# Side-chain replacements in a minibinder against a DUF2203 domain-containing protein

Target, a DUF2203 domain-containing protein from Bacillaceae: MADKQLFTIDEANALIPLMEQEIDALRALNKEFKSKVNTLNKSGSVQTGQAQENPSDEQFIAESKLEFIEIQARLHVNNIERHGAQLKDVEVGLIDFPSKLNEKEILLCWKYGEKEISHYHGPEDGYQGRKPLE

Starting design, a 94-residue minibinder: SEEMERTKAQWAEGLTALAARIEDPEIRSLLESAVSVLRAAKPGDPISPRWALRLFQFLAFVHRKGLVTDEELREILGDSFPEYLEVRAAAEAQ

Folding the sequences together gives this model.
């Protein structure tokens, strides 16, 4: 059969607390990253993706912080994906869990704040096209 | 490996203790971020060489500011202290 993990509703529900923790961490990291970049842009010292020769102490610390945030965020995304879940949007908090309904591949759709899996959609439909579980 | 997991735990413990006594909020925050990276790693994940290089460069900066001693860094980094010294020496040559 397929190597891809398919979730039952109960299996996906069991992961919600972990997914909430990962999304909380990612949202905090995104806010910190944006705040730090904005602060550095106002000072005129940011060169994102390119190191300056002989940066000031403040620039070195800030660039190091942005790099650490990026790496930490990647680790949280990897942890979501290792469980077989698909992170679709960090800010809204959208996670899809691959599943099957009537022999068709579907995605169980969860939005941060929902207490349990209550919707699904086809692979092409996304959050906006999600349907309630019957 | 067991050695890698021991290294991550040792670094996380030592960097936590260092962060607790650093008064500069930006330096403390970066030390805390390093601990968070180490603790977010899944058991069995290697330490990223690129991240380790940046961490050592940052610790060399903290040392240059007089905020940590070689003895403290040796205790924190353990068997990795010689690699740290190589990174510090390269940074000072620039």
């Amino acid at each position: 059969m397929a190597d891809k993990q398919l979730f039952t509703i109960d299996e996906a529900n069991a992961l919600i607390p972990l997914m909430e923790q990962e999304i909380d961490a990612l949202r905090a990291l995104n806010k910190e990253f944006k705040s730090k970049v904005n602060t550095l842009n106002k000072s005129g010292s940011v060169q994102t993706g390119q190191a300056q020769e002989n940066p000031s102490d403040e620039q070195f610390i800030a660039e190091s912080k942005l790099e650490f945030i990026e790496i930490q965020a990647r680790l949280h995304v990897n942890n979501i994906e290792r469980h077989g879940a698909q992170l679709k949007d960090v800010e809204v908090g959208l996670i899809d869990f691959p599943s099957k309904l009537n022999e068709k591949e579907i995605l169980l759709c969860w939005k941060y704040g929902e207490k349990e899996i209550s919707h699904y959609h086809g692979p092409e439909d996304g959050y906006q096209g999600r349907k309630p579980l019957e | 490996s067991e050695e890698m997991e021991r290294t991550k735990a040792q670094w996380a413990e030592g960097l936590t203790a260092l962060a607790a006594r650093i008064e500069d909020p930006e330096i403390r925050s970066l030390l805390e971020s390093a601990v968070s990276v180490l603790r977010a790693a899944k058991p069995g994940d290697p330490i990223s060489p690129r991240w380790a290089l940046r961490l050592f460069q940052f610790l060399a900066f903290v040392h240059r500011k007089g905020l940590v001693t070689d003895e403290e860094l040796r205790e924190i980094l353990g068997d990795s202290f010689p690699e740290y010294l190589e990174v510090r020496a390269a940074a000072e040559a620039q």

The site was a helical surface of the target, with nonpolar F60, I61, F68, I71 and L75 set among polar and charged residues such as D57, K65, E67, Q72 and R82. The binder faced it with helix 2, helix 3 and the loop between them. All structures and effects on binding came from computational prediction, and none was measured. Each trial modified the best design up to that point, the incumbent, and was compared with it.

## 1. A34E

The replacement A34E in helix 2 ranked worse than the starting design. Like alanine, glutamate lay against target F68, but binder S33 and L55 lost contact with that ring, and binder S29 lost its hydrogen bond to target K65. A longer, charged side chain probably fitted poorly beside the aromatic ring and disturbed its neighbours.

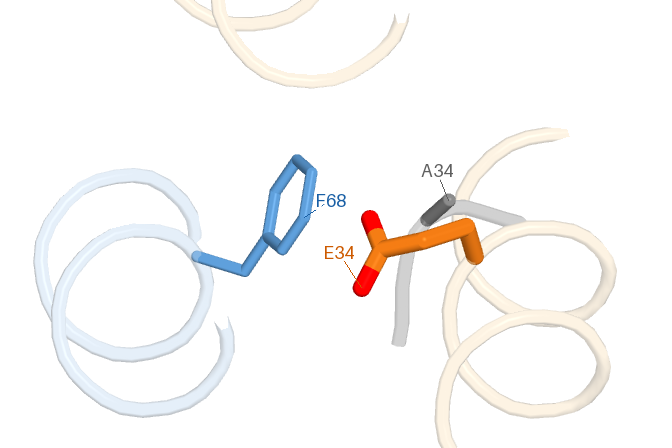
A34E beside target F68, with the old side chain in gray, the new one in orange and the target in blue. Only one of the repeated predictions is pictured each time, with dashes for its possible hydrogen bonds; the description keeps to bonds found in a majority of the models.

## 2. R50L and F58Q

Together, R50L and F58Q in helix 3 weakened the modelled interaction. Arginine had only grazed target E67, and leucine made no consistent contact. Glutamine kept phenylalanine's contact with target F60 and added S64 and F68, while binder L55 left that last ring. A polar amide between aromatic rings may have been unfavorable, although neither replacement was tested alone.

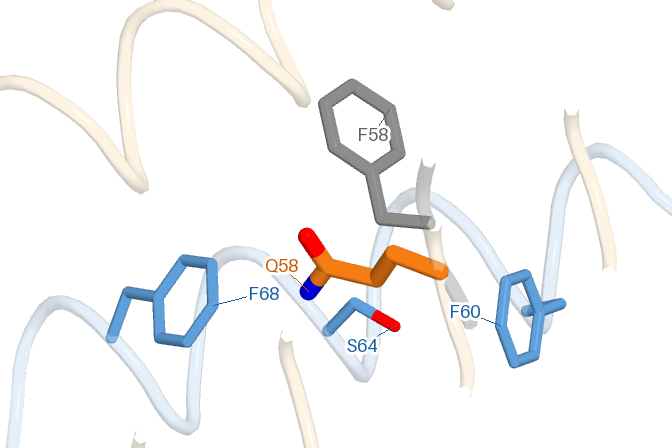
F58Q with target F60, S64 and F68.

## 3. S33D

S33D in helix 2 left the ranking about unchanged and was not kept. Aspartate retained serine's contact with target F68 and formed a salt bridge with target K65. It also lay near the negative charge of target E32, and binder A34 lost its contact with target F68, so gains and losses may have cancelled.

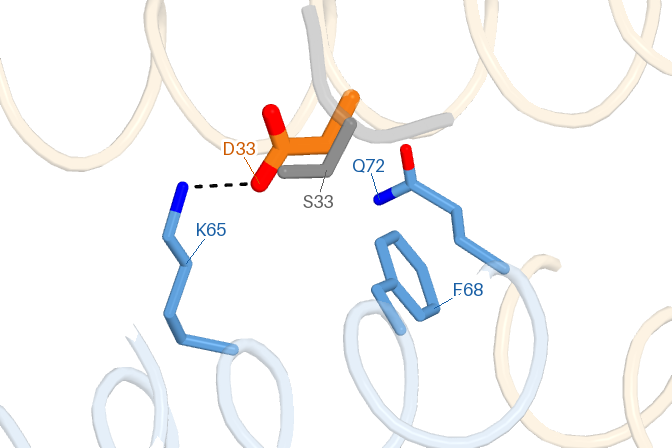
S33D with target K65, F68 and Q72.

## 4. Q57K

With Q57K in helix 3, the design came out about level with the incumbent, which stayed in place. Lysine rested against target F60, which glutamine had scarcely reached. Its methylene chain can cover nonpolar surface, but the added contact brought no evident advantage.

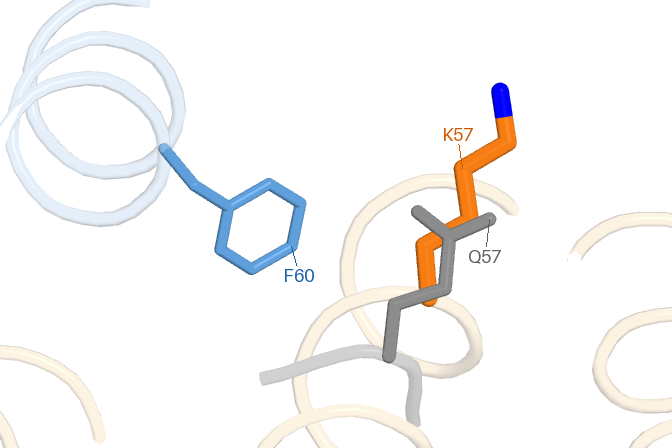
Q57K with target F60.

## 5. D45A

The loop replacement D45A made little difference to the prediction and was not carried forward. Aspartate had formed a salt bridge with target R82, whereas alanine had no lasting partner. The bridge appeared dispensable, as ion pairs often are when water competes for both charges.

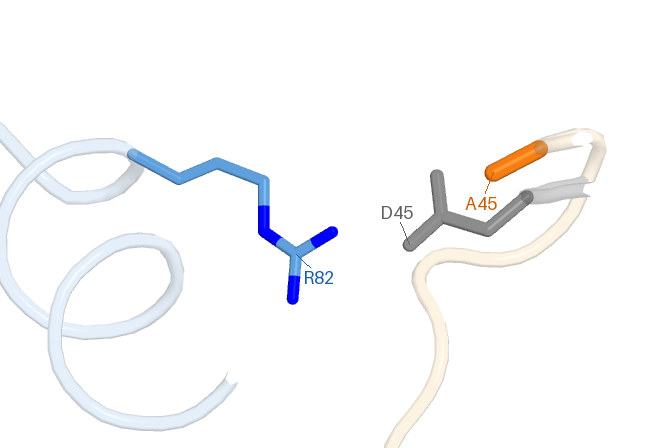
D45A with target R82.

## 6. Q57A and F61D

Combining Q57A and F61D in helix 3 made the design far less likely to bind, by the model. Binder F61 had covered target D57, F60 and I61, while binder Q57 had only brushed target F60. The variant could not be placed reliably on the target, so its contacts were unknown. F61D was the likelier cause, since it exchanged a hydrophobic ring for a negative charge near an acidic target residue, but it was not isolated.

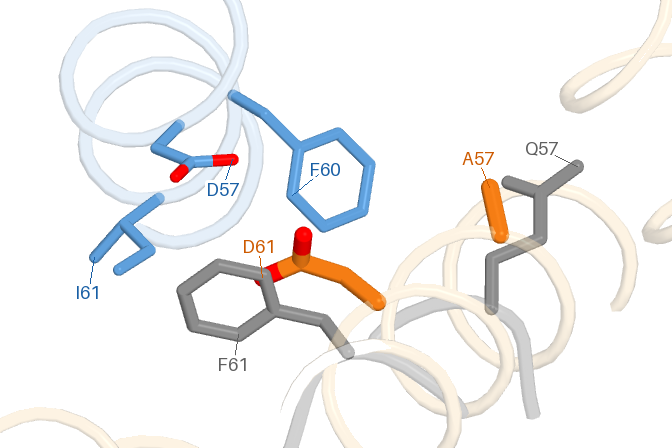
F61D and Q57A with target D57, F60 and I61.

## 7. E26Y and S33M

The helix 2 pair E26Y and S33M came out behind in the prediction. Tyrosine traded glutamate's salt bridge with target K36 for contact with target I61. Methionine reached target K65 and I69 as well as F68, which serine had also touched, but binder A34 lost that ring. The extra bulk may have unsettled the helix, though the two effects could not be separated.

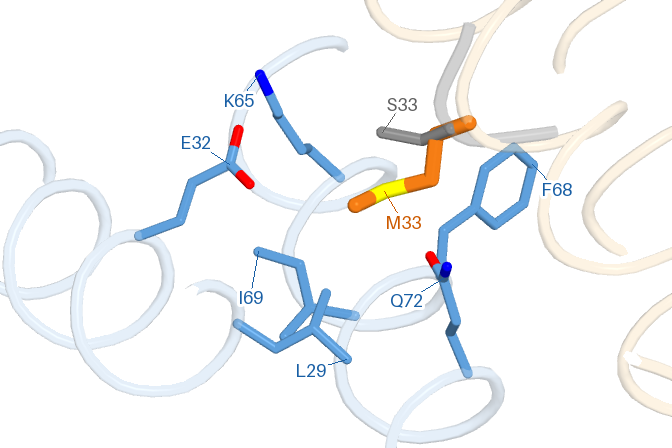
S33M with nearby target residues, including K65, F68 and I69.

## 8. R54H

R54H in helix 3 ranked about the same, and the incumbent was retained. Arginine had lain along target S64, E67 and F68 and formed a salt bridge with E67. Histidine merely touched target E67, suggesting that neither the bridge nor arginine's reach was essential.

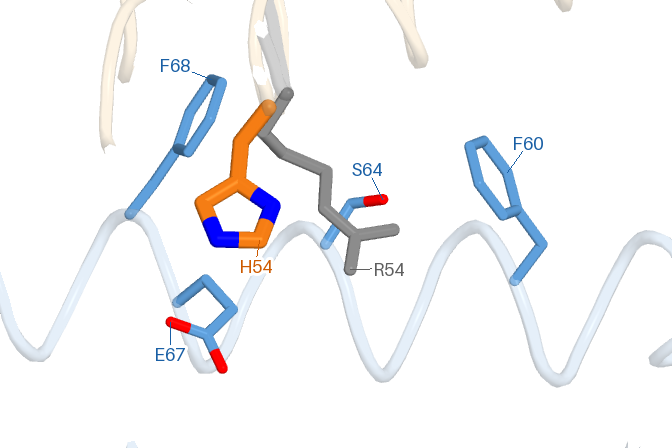
R54H with target F60, S64, E67 and F68.

## 9. E26D

The modelled interaction was essentially unchanged by E26D in helix 2, which was not adopted. The shorter acid lost the salt bridge with target K36 and only skimmed target I61. This ion pair, too, seemed to contribute little.

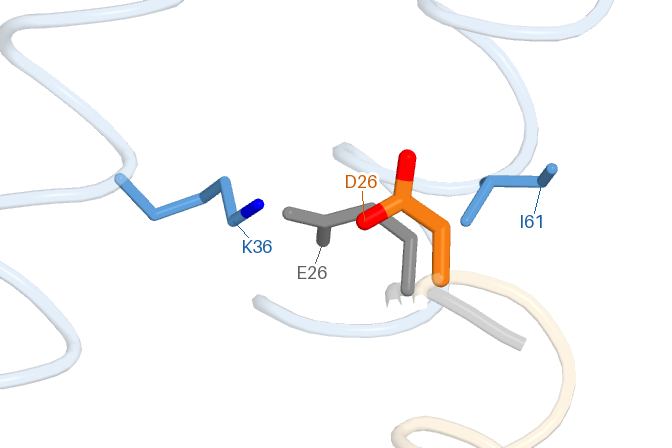
E26D with target K36 and I61.

## 10. K42Q

K42Q in the loop ranked better and gave a new incumbent. Lysine had lain against target R82, bringing two positive charges together. Glutamine kept that contact and added one with target N79. Relief of repulsion, the added contact or both could account for the gain.

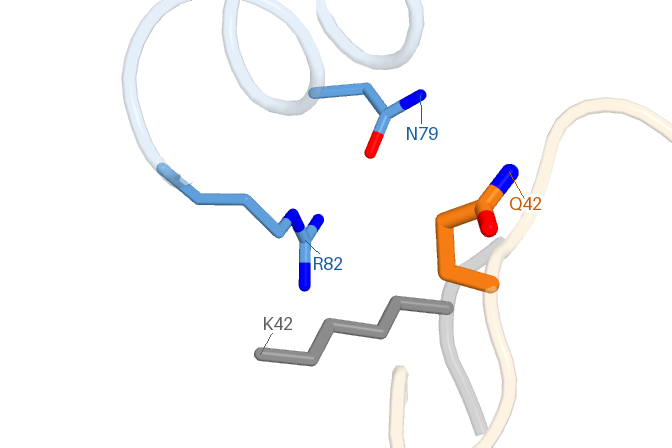
K42Q with target N79 and R82.

## 11. Q42E

At the same position, Q42E was inferior by the score, so glutamine stayed. Glutamate still touched target R82, but it formed no salt bridge and lost target N79. An opposite charge was therefore not enough, and the neutral amide's fit against target N79 may have mattered more.

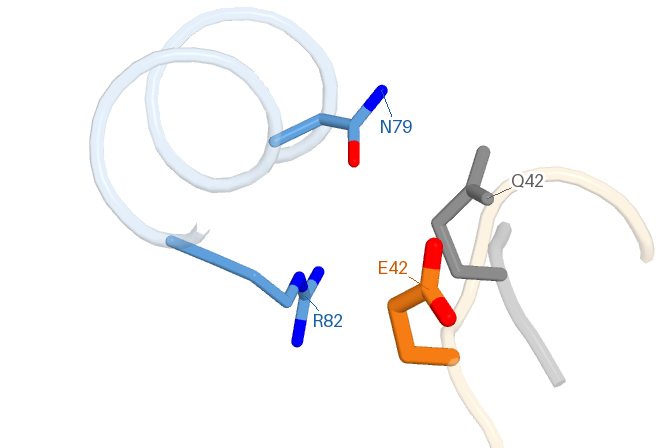
Q42E with target N79 and R82.

## 12. I27V and Q42T

Pairing I27V in helix 2 with Q42T in the loop weakened the modelled interaction. Valine gave up isoleucine's marginal contact with target I61. Threonine, shorter than glutamine, kept target R82 but no longer reached target N79. That loss echoed Q42E, although a contribution from I27V could not be excluded.

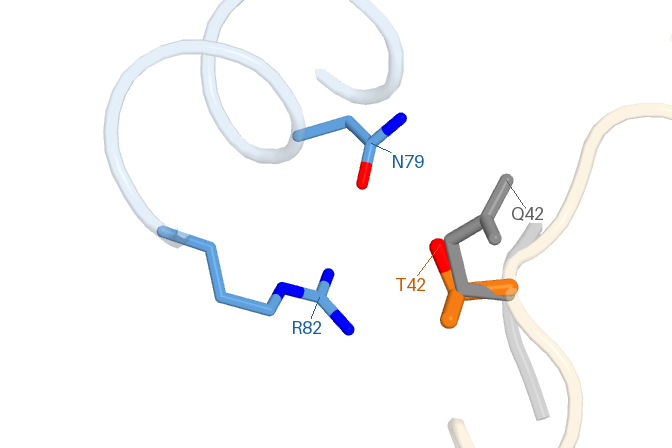
Q42T with target N79 and R82.

## 13. L30F

L30F in helix 2 ranked worse than the incumbent. Leucine had contacted target I61, S64, K65 and F68, and phenylalanine kept all but I61. Binder F58 picked up target I61 and S64, but binder S33 lost target F68 and binder Q42 lost target N79. The larger ring may have crowded the middle of the interface and shifted the binder.

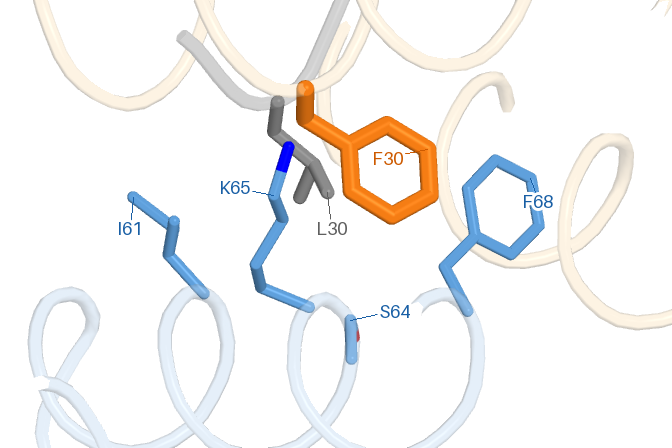
L30F with target I61, S64, K65 and F68.

## 14. R54G

R54G in helix 3 came out roughly even in the prediction and was not kept. Arginine's hydrogen bond to target S64 and salt bridge with target E67 both disappeared, leaving glycine in faint contact with target F68. As with R54H, a well-connected side chain proved to matter little to the ranking.

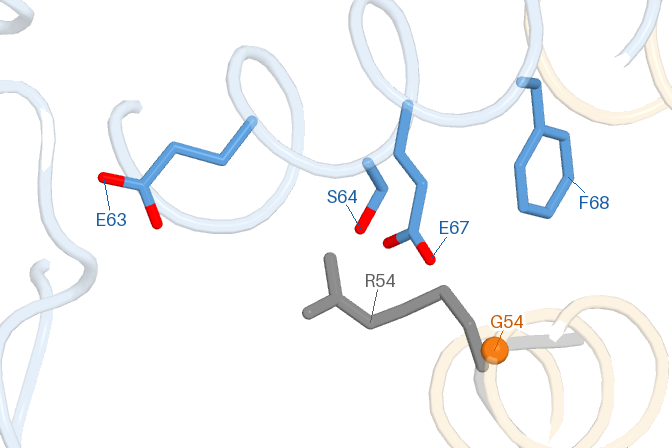
R54G with target E63, S64, E67 and F68.

## 15. S29W and V37K

With S29W and V37K in helix 2, the modelled interaction became far weaker. Tryptophan lay against target K65 and I69 but lacked serine's hydrogen bond to that lysine. Valine had touched target F68 and Q72, whereas the new lysine met target L75. Binder A34 and W51 both lost target F68. Added bulk and charge probably disrupted packing around this ring, though the share of each replacement was unknown.

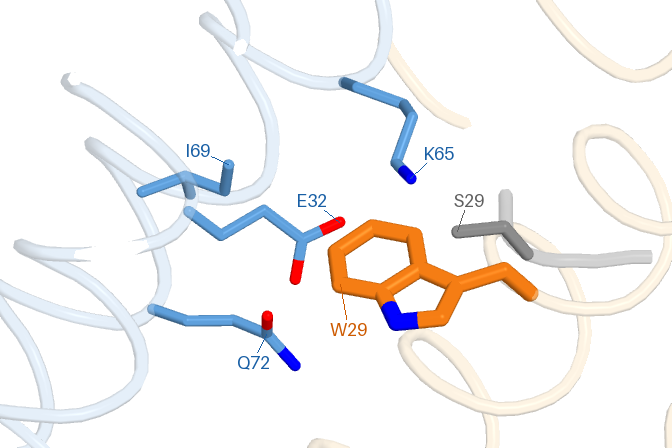
S29W with target E32, K65, I69 and Q72.

## 16. A40T

A40T in helix 2 came out ahead in the prediction and joined K42Q in the incumbent. Threonine preserved alanine's contacts with target L75 and H76, and it both touched and hydrogen-bonded to target Q72. Binder F58 also gained target I61. A small side chain with a methyl and a hydroxyl plausibly suited this partly polar patch.

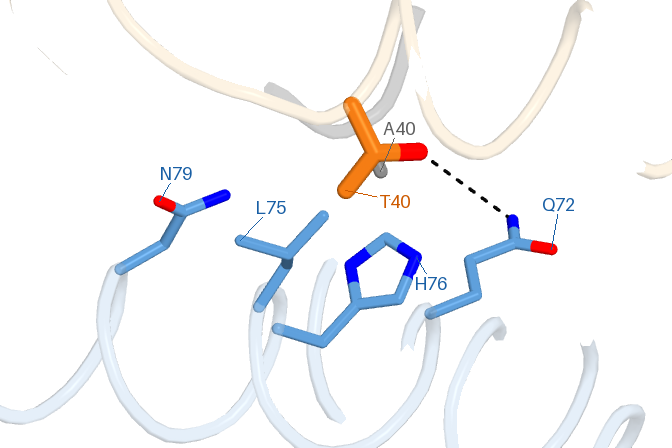
A40T with target Q72, L75, H76 and N79.

## 17. V37T and F61H

V37T in helix 2, combined with F61H in helix 3, was inferior by the score. Threonine, like valine in this incumbent, lay only loosely against target F68, I71, Q72 and L75. Histidine kept target D57 and F60 but lost I61. Binder T40 also lost its hydrogen bond to target Q72, while binder S36 gained one. Both replacements added polarity near nonpolar target residues, and either could have been responsible.

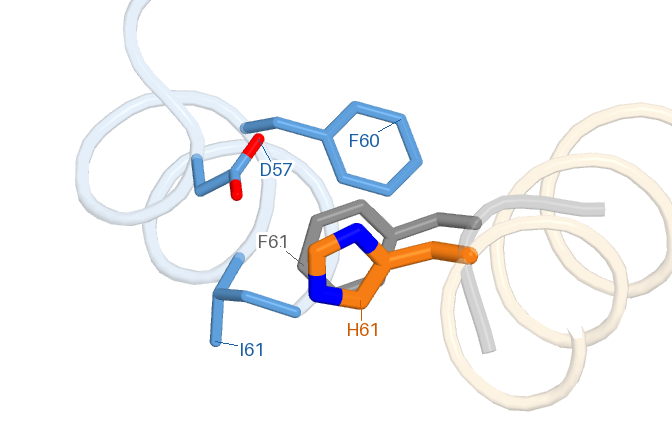
F61H with target D57, F60 and I61.

## 18. L30A and F58V

L30A in helix 2 and F58V in helix 3 made the design more likely to bind, by the model, and both were kept. Alanine only grazed target I61, K65 and F68, where leucine had made fuller contact. Valine retained target F60 and exchanged I61 for F68. Meanwhile, binder I27 settled against target I61, and target K65 gained packing from binder S29 and a hydrogen bond from binder S33. Smaller side chains may have let the helices seat better, but neither replacement could be credited alone.

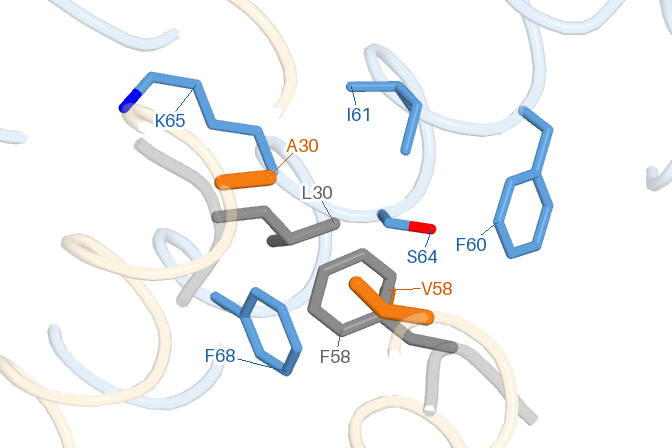
L30A and F58V with target F60, I61, S64, K65 and F68.

## The best design and the target's preferences

Best design of the series: SEEMERTKAQWAEGLTALAARIEDPEIRSALESAVSVLRTAQPGDPISPRWALRLFQVLAFVHRKGLVTDEELREILGDSFPEYLEVRAAAEAQ

It carried L30A, A40T, K42Q and F58V, ranked far better than the starting design and had a confidently predicted interface.

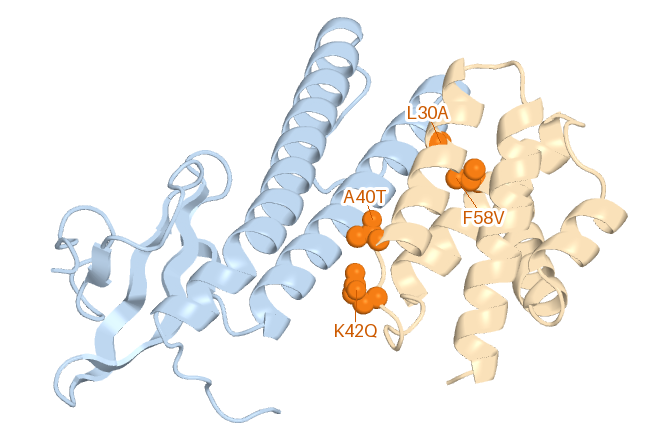
The final complex, with the target in pale blue, the binder in pale orange and the side chains that differ from the start as orange spheres.

The predictions favored a compact nonpolar centre, with binder A34, V37, W51 and V58 around target F68, and binder F61 over target F60 and I61. Small hydrophobic residues at binder positions 30 and 58 were preferred as a pair. Toward the loop, neutral polar side chains did best: threonine at 40 facing target Q72, and glutamine at 42 spanning target N79 and R82. Salt bridges from binder positions 26, 45 and 54 could each be lost with little predicted effect.

The predictions disfavored glutamate at binder position 34, phenylalanine at 30, and either lysine or glutamate at 42. On the less certain evidence of paired replacements, they also argued against polar or charged residues at 37, 58 and 61, and against bulky ones at 26, 29 and 33.